Mutating a minibinder against UPF0235 protein ENK50_12285

The binder covers a surface made mostly of loop, near the C-terminus of UPF0235 protein ENK50_12285 from Gammaproteobacteria. Prolines, hydrophobic side chains and charged residues mingle there, beside a few strand residues.

Target sequence: MNGGGSAAWYRWEGDDLLLSLRVQPRASRDGFVAPHGDSYKIRITAPPVEGKANAHLLRFLARAFGVGRRDVTLTSGGNSRNKGVRIHAPRRLPIPVEHP

Starting minibinder, 71 residues: QEEYEVILPDGERVSVTYESYDANGNLTLQFTLDRDNTLYAVYYENGTYYYYAADERGRLRRIPVRVRRRQ

Predicted complex (target, then binder):
Amino acid sequence: MNGGGSAAWYRWEGDDLLLSLRVQPRASRDGFVAPHGDSYKIRITAPPVEGKANAHLLRFLARAFGVGRRDVTLTSGGNSRNKGVRIHAPRRLPIPVEHP
Amino acid sequence: QEEYEVILPDGERVSVTYESYDANGNLTLQFTLDRDNTLYAVYYENGTYYYYAADERGRLRRIPVRVRRRQ
């Protein structure tokens, strides 16, 4: 059995990139940190309050991957620091994912 | 004190703003292009450094770069 990728924190579904993220809120700046278990750790400046952190995260990801806000959706973890995200047709790869 | 820079295909040199290593120990780099503060990761495979960016049609392409130690 051949694994599709070398990391558990991402996979591709056609043109969509799915990410498993571990979110650190209240950071001094937004940014990508490093793999963390089966997730990729990301830091954001937003506080861990209601939907504000989610909105901030999705906006940051849209900018970083070069897509519009409508192309980034939260797939899981709405009130969790462990979040799933789908990015449609990213135009940049700011973290080390392999593209098929 | 040692730093790296990325040399793009047109010869432009871009200072590294972050260094990291992948699971295989290969150097990956983030760098900022001065036009729009866009971050790209630099990958290493089979003796070649490259990054991913979309072409005119929106397809992600590997763009080869050189990486060298700054003096």
């Amino acid at each position: 059995m051949n694994g599709g990728g070398s990391a558990a924190w991402y996979r591709w579904e056609g043109d969509d990139l799915l990410l498993s993220l571990r979110v650190q809120p209240r950071a001094s700046r937004d940014g990508f940190v490093a793999p963390h278990g089966d997730s990729y750790k990301i830091r954001i400046t937003a506080p861990p309050v209601e939907g504000k952190a989610n909105a901030h995260l999705l906006r940051f990801l849209a900018r970083a991957f070069g897509v519009g806000r409508r192309d980034v959706t939260l797939t899981s973890g709405g009130n969790s620091r462990n979040k799933g995200v789908r990015i449609h047709a990213p135009r940049r790869l700011p973290i080390p994912v392999e593209h098929p | 004190q040692e730093e790296y820079e990325v040399i793009l295909p047109d010869g432009e040199r871009v200072s590294v703003t972050y260094e990291s290593y992948d699971a295989n120990g290969n150097l990956t780099l983030q760098f900022t292009l001065d036009r729009d503060n866009t971050l790209y990761a630099v990958y290493y495979e089979n003796g070649t450094y490259y990054y991913y960016a979309a072409d005119e049609r929106g397809r992600l392409r590997r763009i080869p770069v050189r990486v060298r130690r700054r003096q």

Binder strands 3 to 6 meet the target mainly from Pro90 to His99. All structures here are computed, and every statement about binding is a prediction drawn from a modelled interface, not a measurement. Each variant mutates the template, the best binder so far, and replaces it only if it ranks higher.

Should A54T get priority when choosing binders to make? No, predicted binding falls. Binder Ala54, on strand 5, rests against target Arg91, and their backbones share a hydrogen bond. With threonine the binder cannot be placed reliably, suggesting that a branched side chain crowds this close approach.

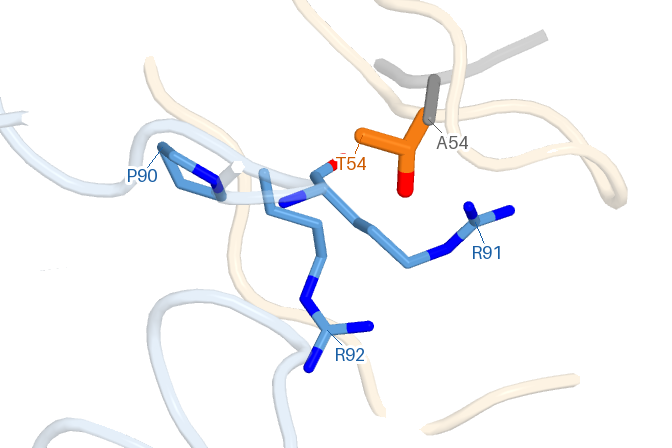
A54T overlaid on the template's pose, with the old side chain gray, the new one orange, and target Pro90, Arg91 and Arg92 blue. Each close-up shows one of several predicted models, with close polar atoms joined by dashes; the text goes by what most predictions agree on, which may be fewer bonds.

What does L39M do to affinity? It leaves predicted affinity about the same, so leucine stays. Either side chain on strand 4 lies against target Pro94, which seems to accept both hydrophobic shapes. The binder shifts and its Tyr43 reaches target Glu98, without clear benefit.

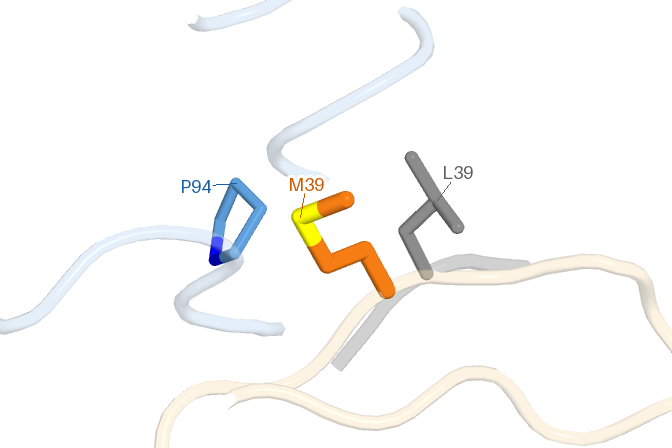
L39M beside target Pro94.

True or false: with A53Y, the binder holds the target less well than the template does? True, in the prediction. Binder Ala53, on strand 5, only grazes target Arg91, and the variant has no dependable placement. The ring may be hard to accommodate, though the contacts do not show why.

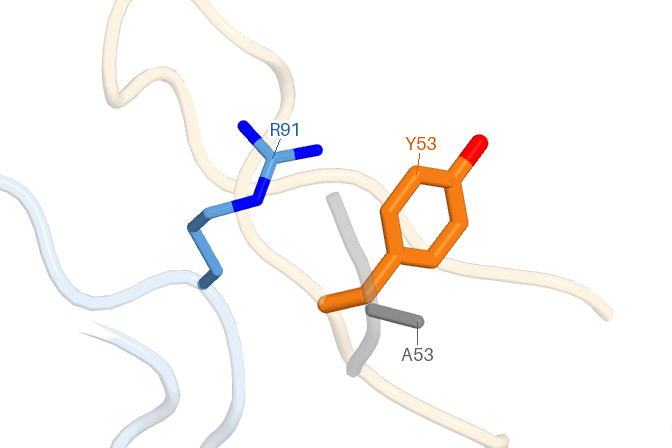
A53Y overlaid on the template's pose, near target Arg91.

What is the verdict on T28F, Q30F and A54R together? They are predicted to be detrimental. On binder strand 3, Thr28 has no lasting target contact, while Gln30 donates a hydrogen bond to the backbone of target Pro94, which phenylalanine cannot do. Arginine may also crowd binder position 54. The complex becomes uncertain, and no single mutation can be blamed.

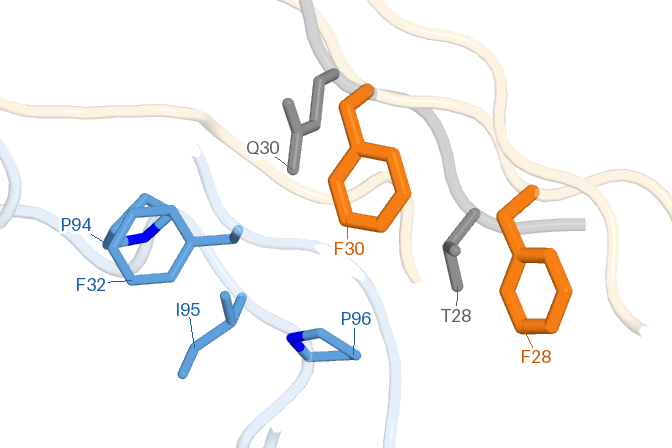
Q30F and T28F overlaid on the template's pose, near target Phe32, Pro94, Ile95 and Pro96.

Can I order Y52T with A53V without worrying about losing binding? No, binding is expected to drop. Binder Tyr52, on strand 5, covers target Leu93 and His99, and threonine is probably too short to do so. The variant finds no convincing fit, although the neighbouring valine may share responsibility.

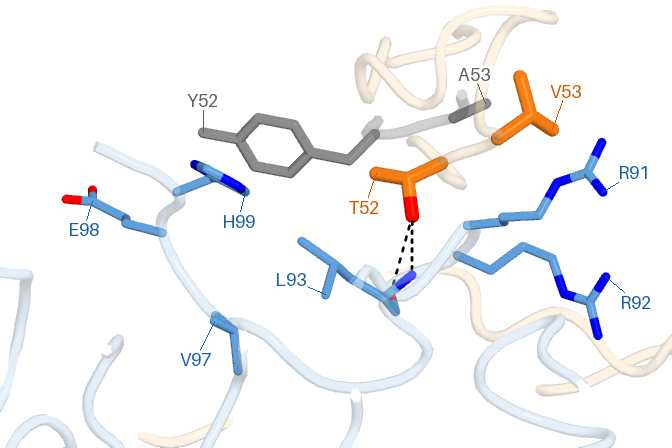
Y52T and A53V near target Arg91, Leu93 and His99.

Does the combination Y52S, A54W and L60H deserve priority? No, modelled binding weakens. Binder Leu60, on strand 6, nestles among target Trp12, Pro90, Arg91, Leu93 and His99. The variant makes that side chain more polar, removes the ring at binder position 52 and adds bulk at 54. Any of these could explain why its placement is unresolved.

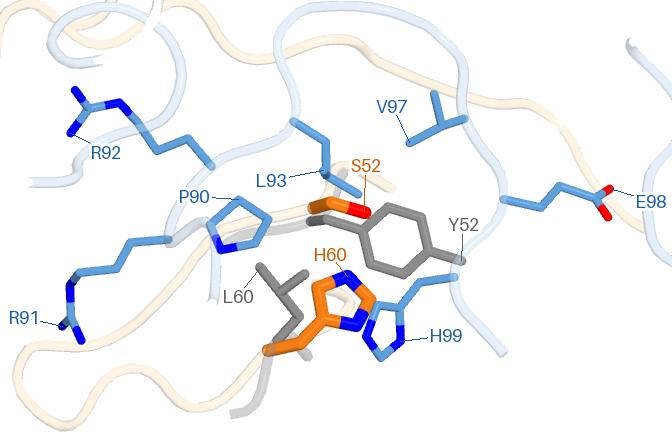
L60H and Y52S overlaid on the template's pose, near target Pro90, Arg91, Leu93 and His99.

How do V14A, T38N and Y43Q together affect affinity? They lower it in the model. On binder strand 4, Thr38 touches target Arg92, while Tyr43 lies against target Pro96 and Val97 and hydrogen-bonds to the backbone of Ile95 and Val97. Binder Val14, on strand 2, has no regular target contact. Losing the tyrosine's contacts may hurt, but the variant's placement is uncertain and the effects cannot be separated.

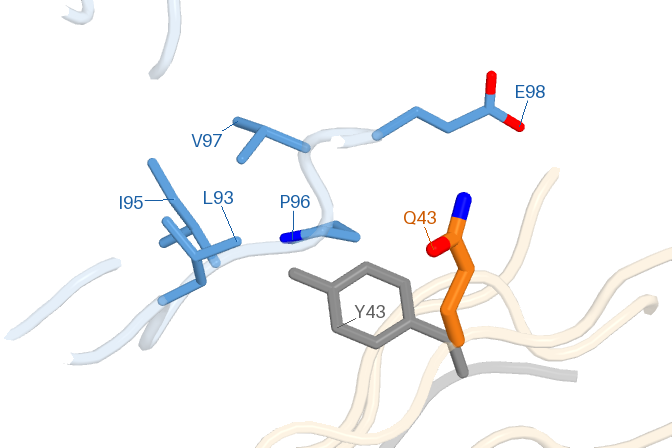
Y43Q overlaid on the template's pose, near target Ile95, Pro96 and Val97.

True or false: T38N alone weakens binding? False; predicted binding improves, and this becomes the template. Asparagine keeps threonine's contact with target Arg92 and adds a hydrogen bond, plausibly because its amide oxygen reaches farther toward the arginine. The preceding loss therefore probably involves V14A, Y43Q or both.

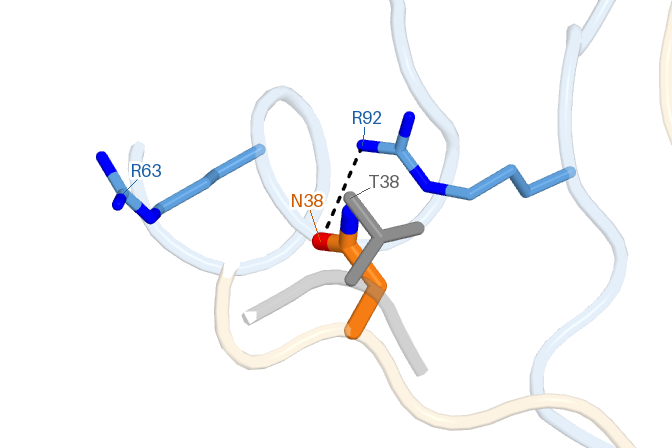
T38N with target Arg63 and Arg92.

What is the verdict on A54T in this new template? It is again computed to be detrimental. Alanine's close fit against target Arg91 gives way to an unsettled complex, so Asn38 in the binder apparently cannot offset the crowding.

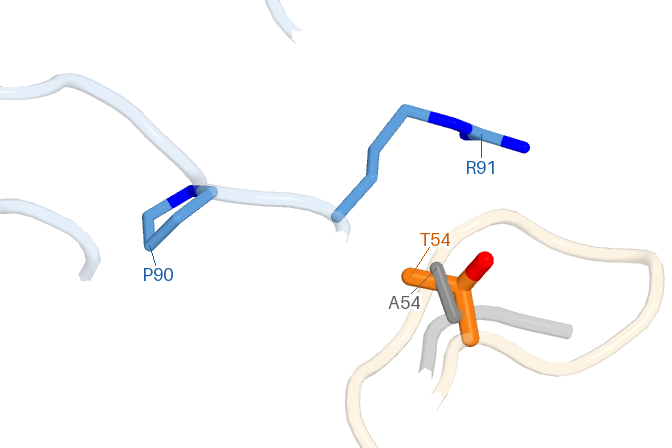
A54T beside target Pro90 and Arg91.

Can I order E45R without risking binding? Yes, binding is predicted to improve, and the mutation is kept. Binder Glu45, on strand 4, has no steady partner on the target, whereas arginine forms a salt bridge with target Glu98. Reversing the charge likely turns an unhelpful side chain into an attractive one.

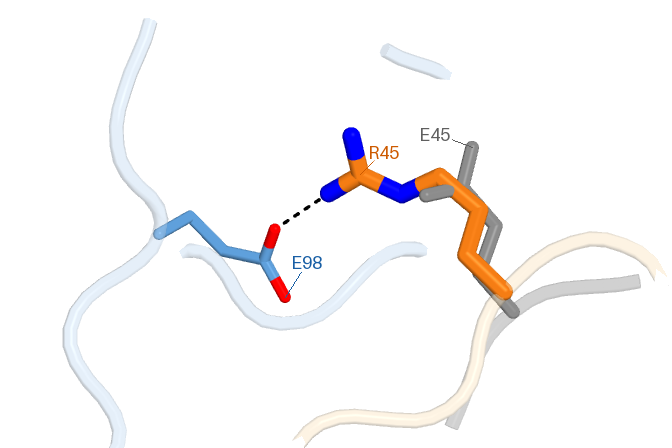
E45R beside target Glu98.

Should A54G move up the list of binders to make? No, computed binding falls. Glycine preserves the backbone hydrogen bond with target Arg91 but loses the packing against it, and a contact gained between binder Leu60 and target Pro90 does not compensate. Alanine's methyl seems to fill a space too tight for threonine.

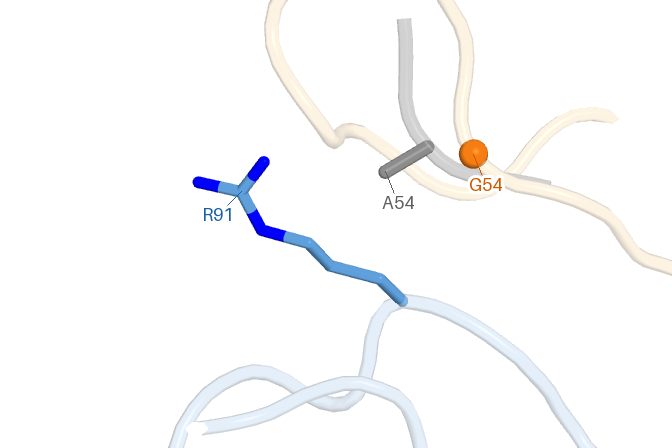
A54G beside target Arg91.

What do A41L and R45N do to affinity? They lower predicted affinity sharply. Binder Ala41, on strand 4, pairs its backbone with target Leu93 and sits against target Ile95 and Pro96, where leucine may not fit. Asparagine also removes the charge that pairs with target Glu98. No trustworthy complex emerges, and either mutation could be responsible.

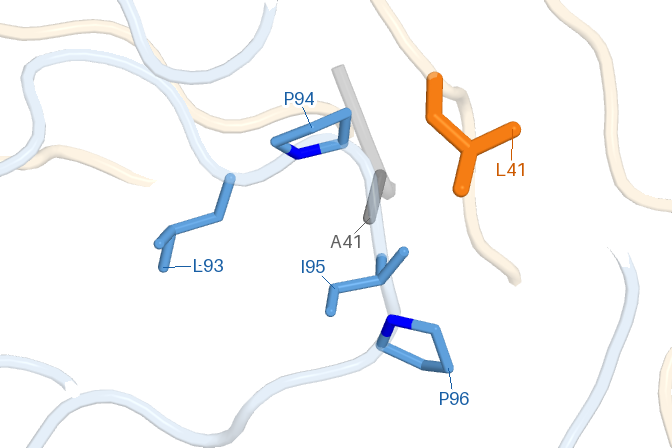
A41L near target Leu93, Pro94, Ile95 and Pro96.

True or false: L29S, L39P and A41S together bind less well than the template? True, by a large predicted margin. The contacts explain little: binder Pro39 still meets target Pro94, and binder Ser41 keeps the bond to target Leu93 and contact with Ile95, losing Pro96. Binder position 29, on strand 3, engages the target in neither form. Serine there, or proline within strand 4, might destabilize the binder's sheet.

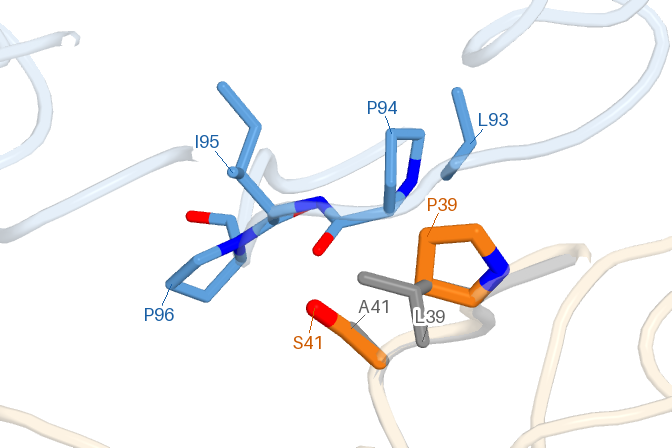
A41S and L39P near target Leu93, Pro94, Ile95 and Pro96.

What is the verdict on A41S, Y43L and A53E? The set is predicted to be beneficial, and all three enter the template. Binder Ser41 retains alanine's contacts, and Glu53 still only brushes target Arg91. Binder Leu43 gives up tyrosine's hydrogen bonds and touches target Pro96 and Glu98 instead of Pro96 and Val97. Binder Tyr50 and Tyr52 now also press against that glutamate. This closer enclosure may explain the gain, but no mutation earns individual credit.

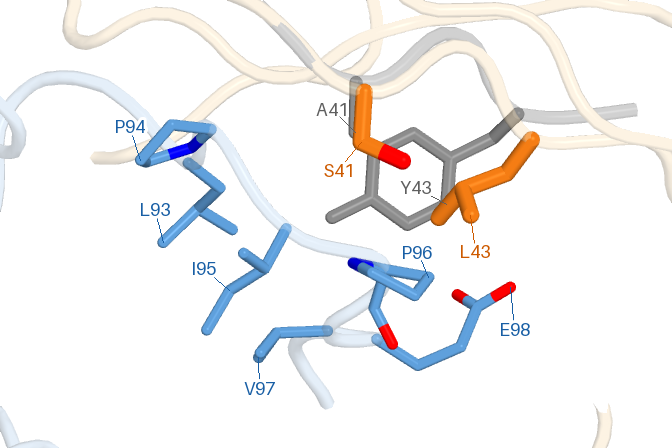
A41S and Y43L along target Leu93 to Glu98.

Can I safely order Y21F, Y50F and E53P together? No, expected binding drops steeply. On binder strand 5, Phe50 lacks the hydroxyl that bonds to target Glu98 and loses the packing too. Faint contacts from binder positions 21, on strand 2, and 53 to target Pro35 and Arg91, respectively, disappear. The binder shifts, its Gln30 leaves target Pro96, and its Ala54 and Asp55 lose backbone hydrogen bonds to target Arg91. Proline may distort strand 5, though its effect is not isolated.

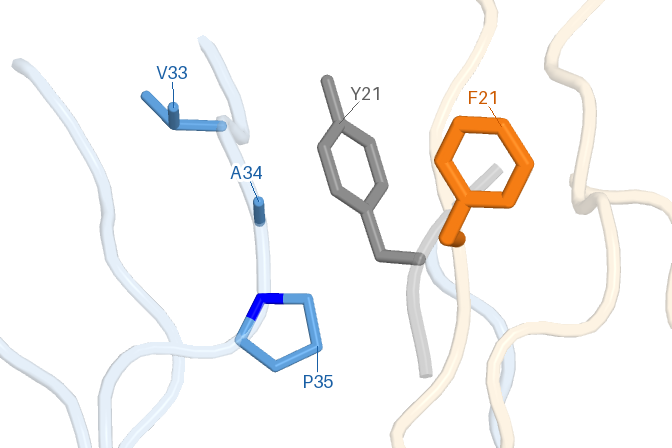
Y21F near target Val33, Ala34 and Pro35.

Should E2P with L33T get priority? Yes, predicted binding rises, and both are kept. Neither binder position 2, in a loop, nor 33, on strand 3, contacts the target consistently before or after, so the effect is presumably indirect. Binder Gln30 trades contact with target Pro96 for a hydrogen bond to the backbone of Pro94, and binder Leu39 reaches target Phe32.

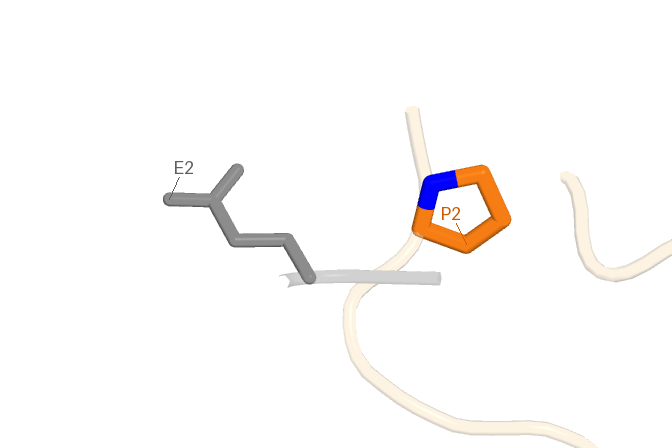
E2P with the old binder overlaid on the new pose and no target residue close enough to draw.

This last variant is the best overall, with far better predicted binding than the start. It carries E2P, L33T, T38N, A41S, Y43L, E45R and A53E.

Final sequence: QPEYEVILPDGERVSVTYESYDANGNLTLQFTTDRDNNLYSVLYRNGTYYYYEADERGRLRRIPVRVRRRQ

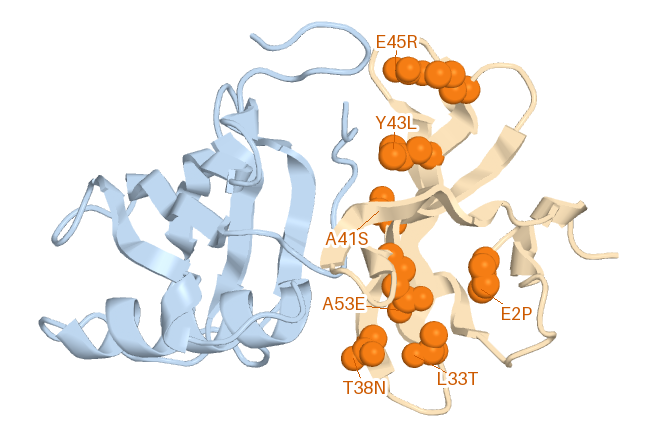
The final complex, with the target pale blue, the binder pale orange and side chains that differ from the start as orange spheres.

The predictions favor a binder whose strands pair with the backbone of target Arg91 and Leu93, using small residues: alanine at binder position 54, and alanine or serine at 41. Hydrophobic side chains surround this pairing, with leucine or methionine at 39 over target Pro94, leucine at 43 against target Pro96, and leucine at 60 near target Trp12. Binder Gln30 supplies a hydrogen bond to the target backbone.

For the target's charged residues, the predictions favor binder Asn38, alongside Tyr40, at target Arg92, and binder Tyr50 and Tyr52 plus positive charge around target Glu98. Individual bonds vary: in the final model, binder Asn38 only rests against its arginine, and the salt bridge comes from binder Arg62 rather than Arg45. The predictions disfavor threonine or glycine at binder position 54 and tyrosine at 53. Less certainly, because these come only in combinations, they also disfavor bulk at 41, prolines within the contacting strands, and loss of binder Tyr50, Tyr52 or Leu60.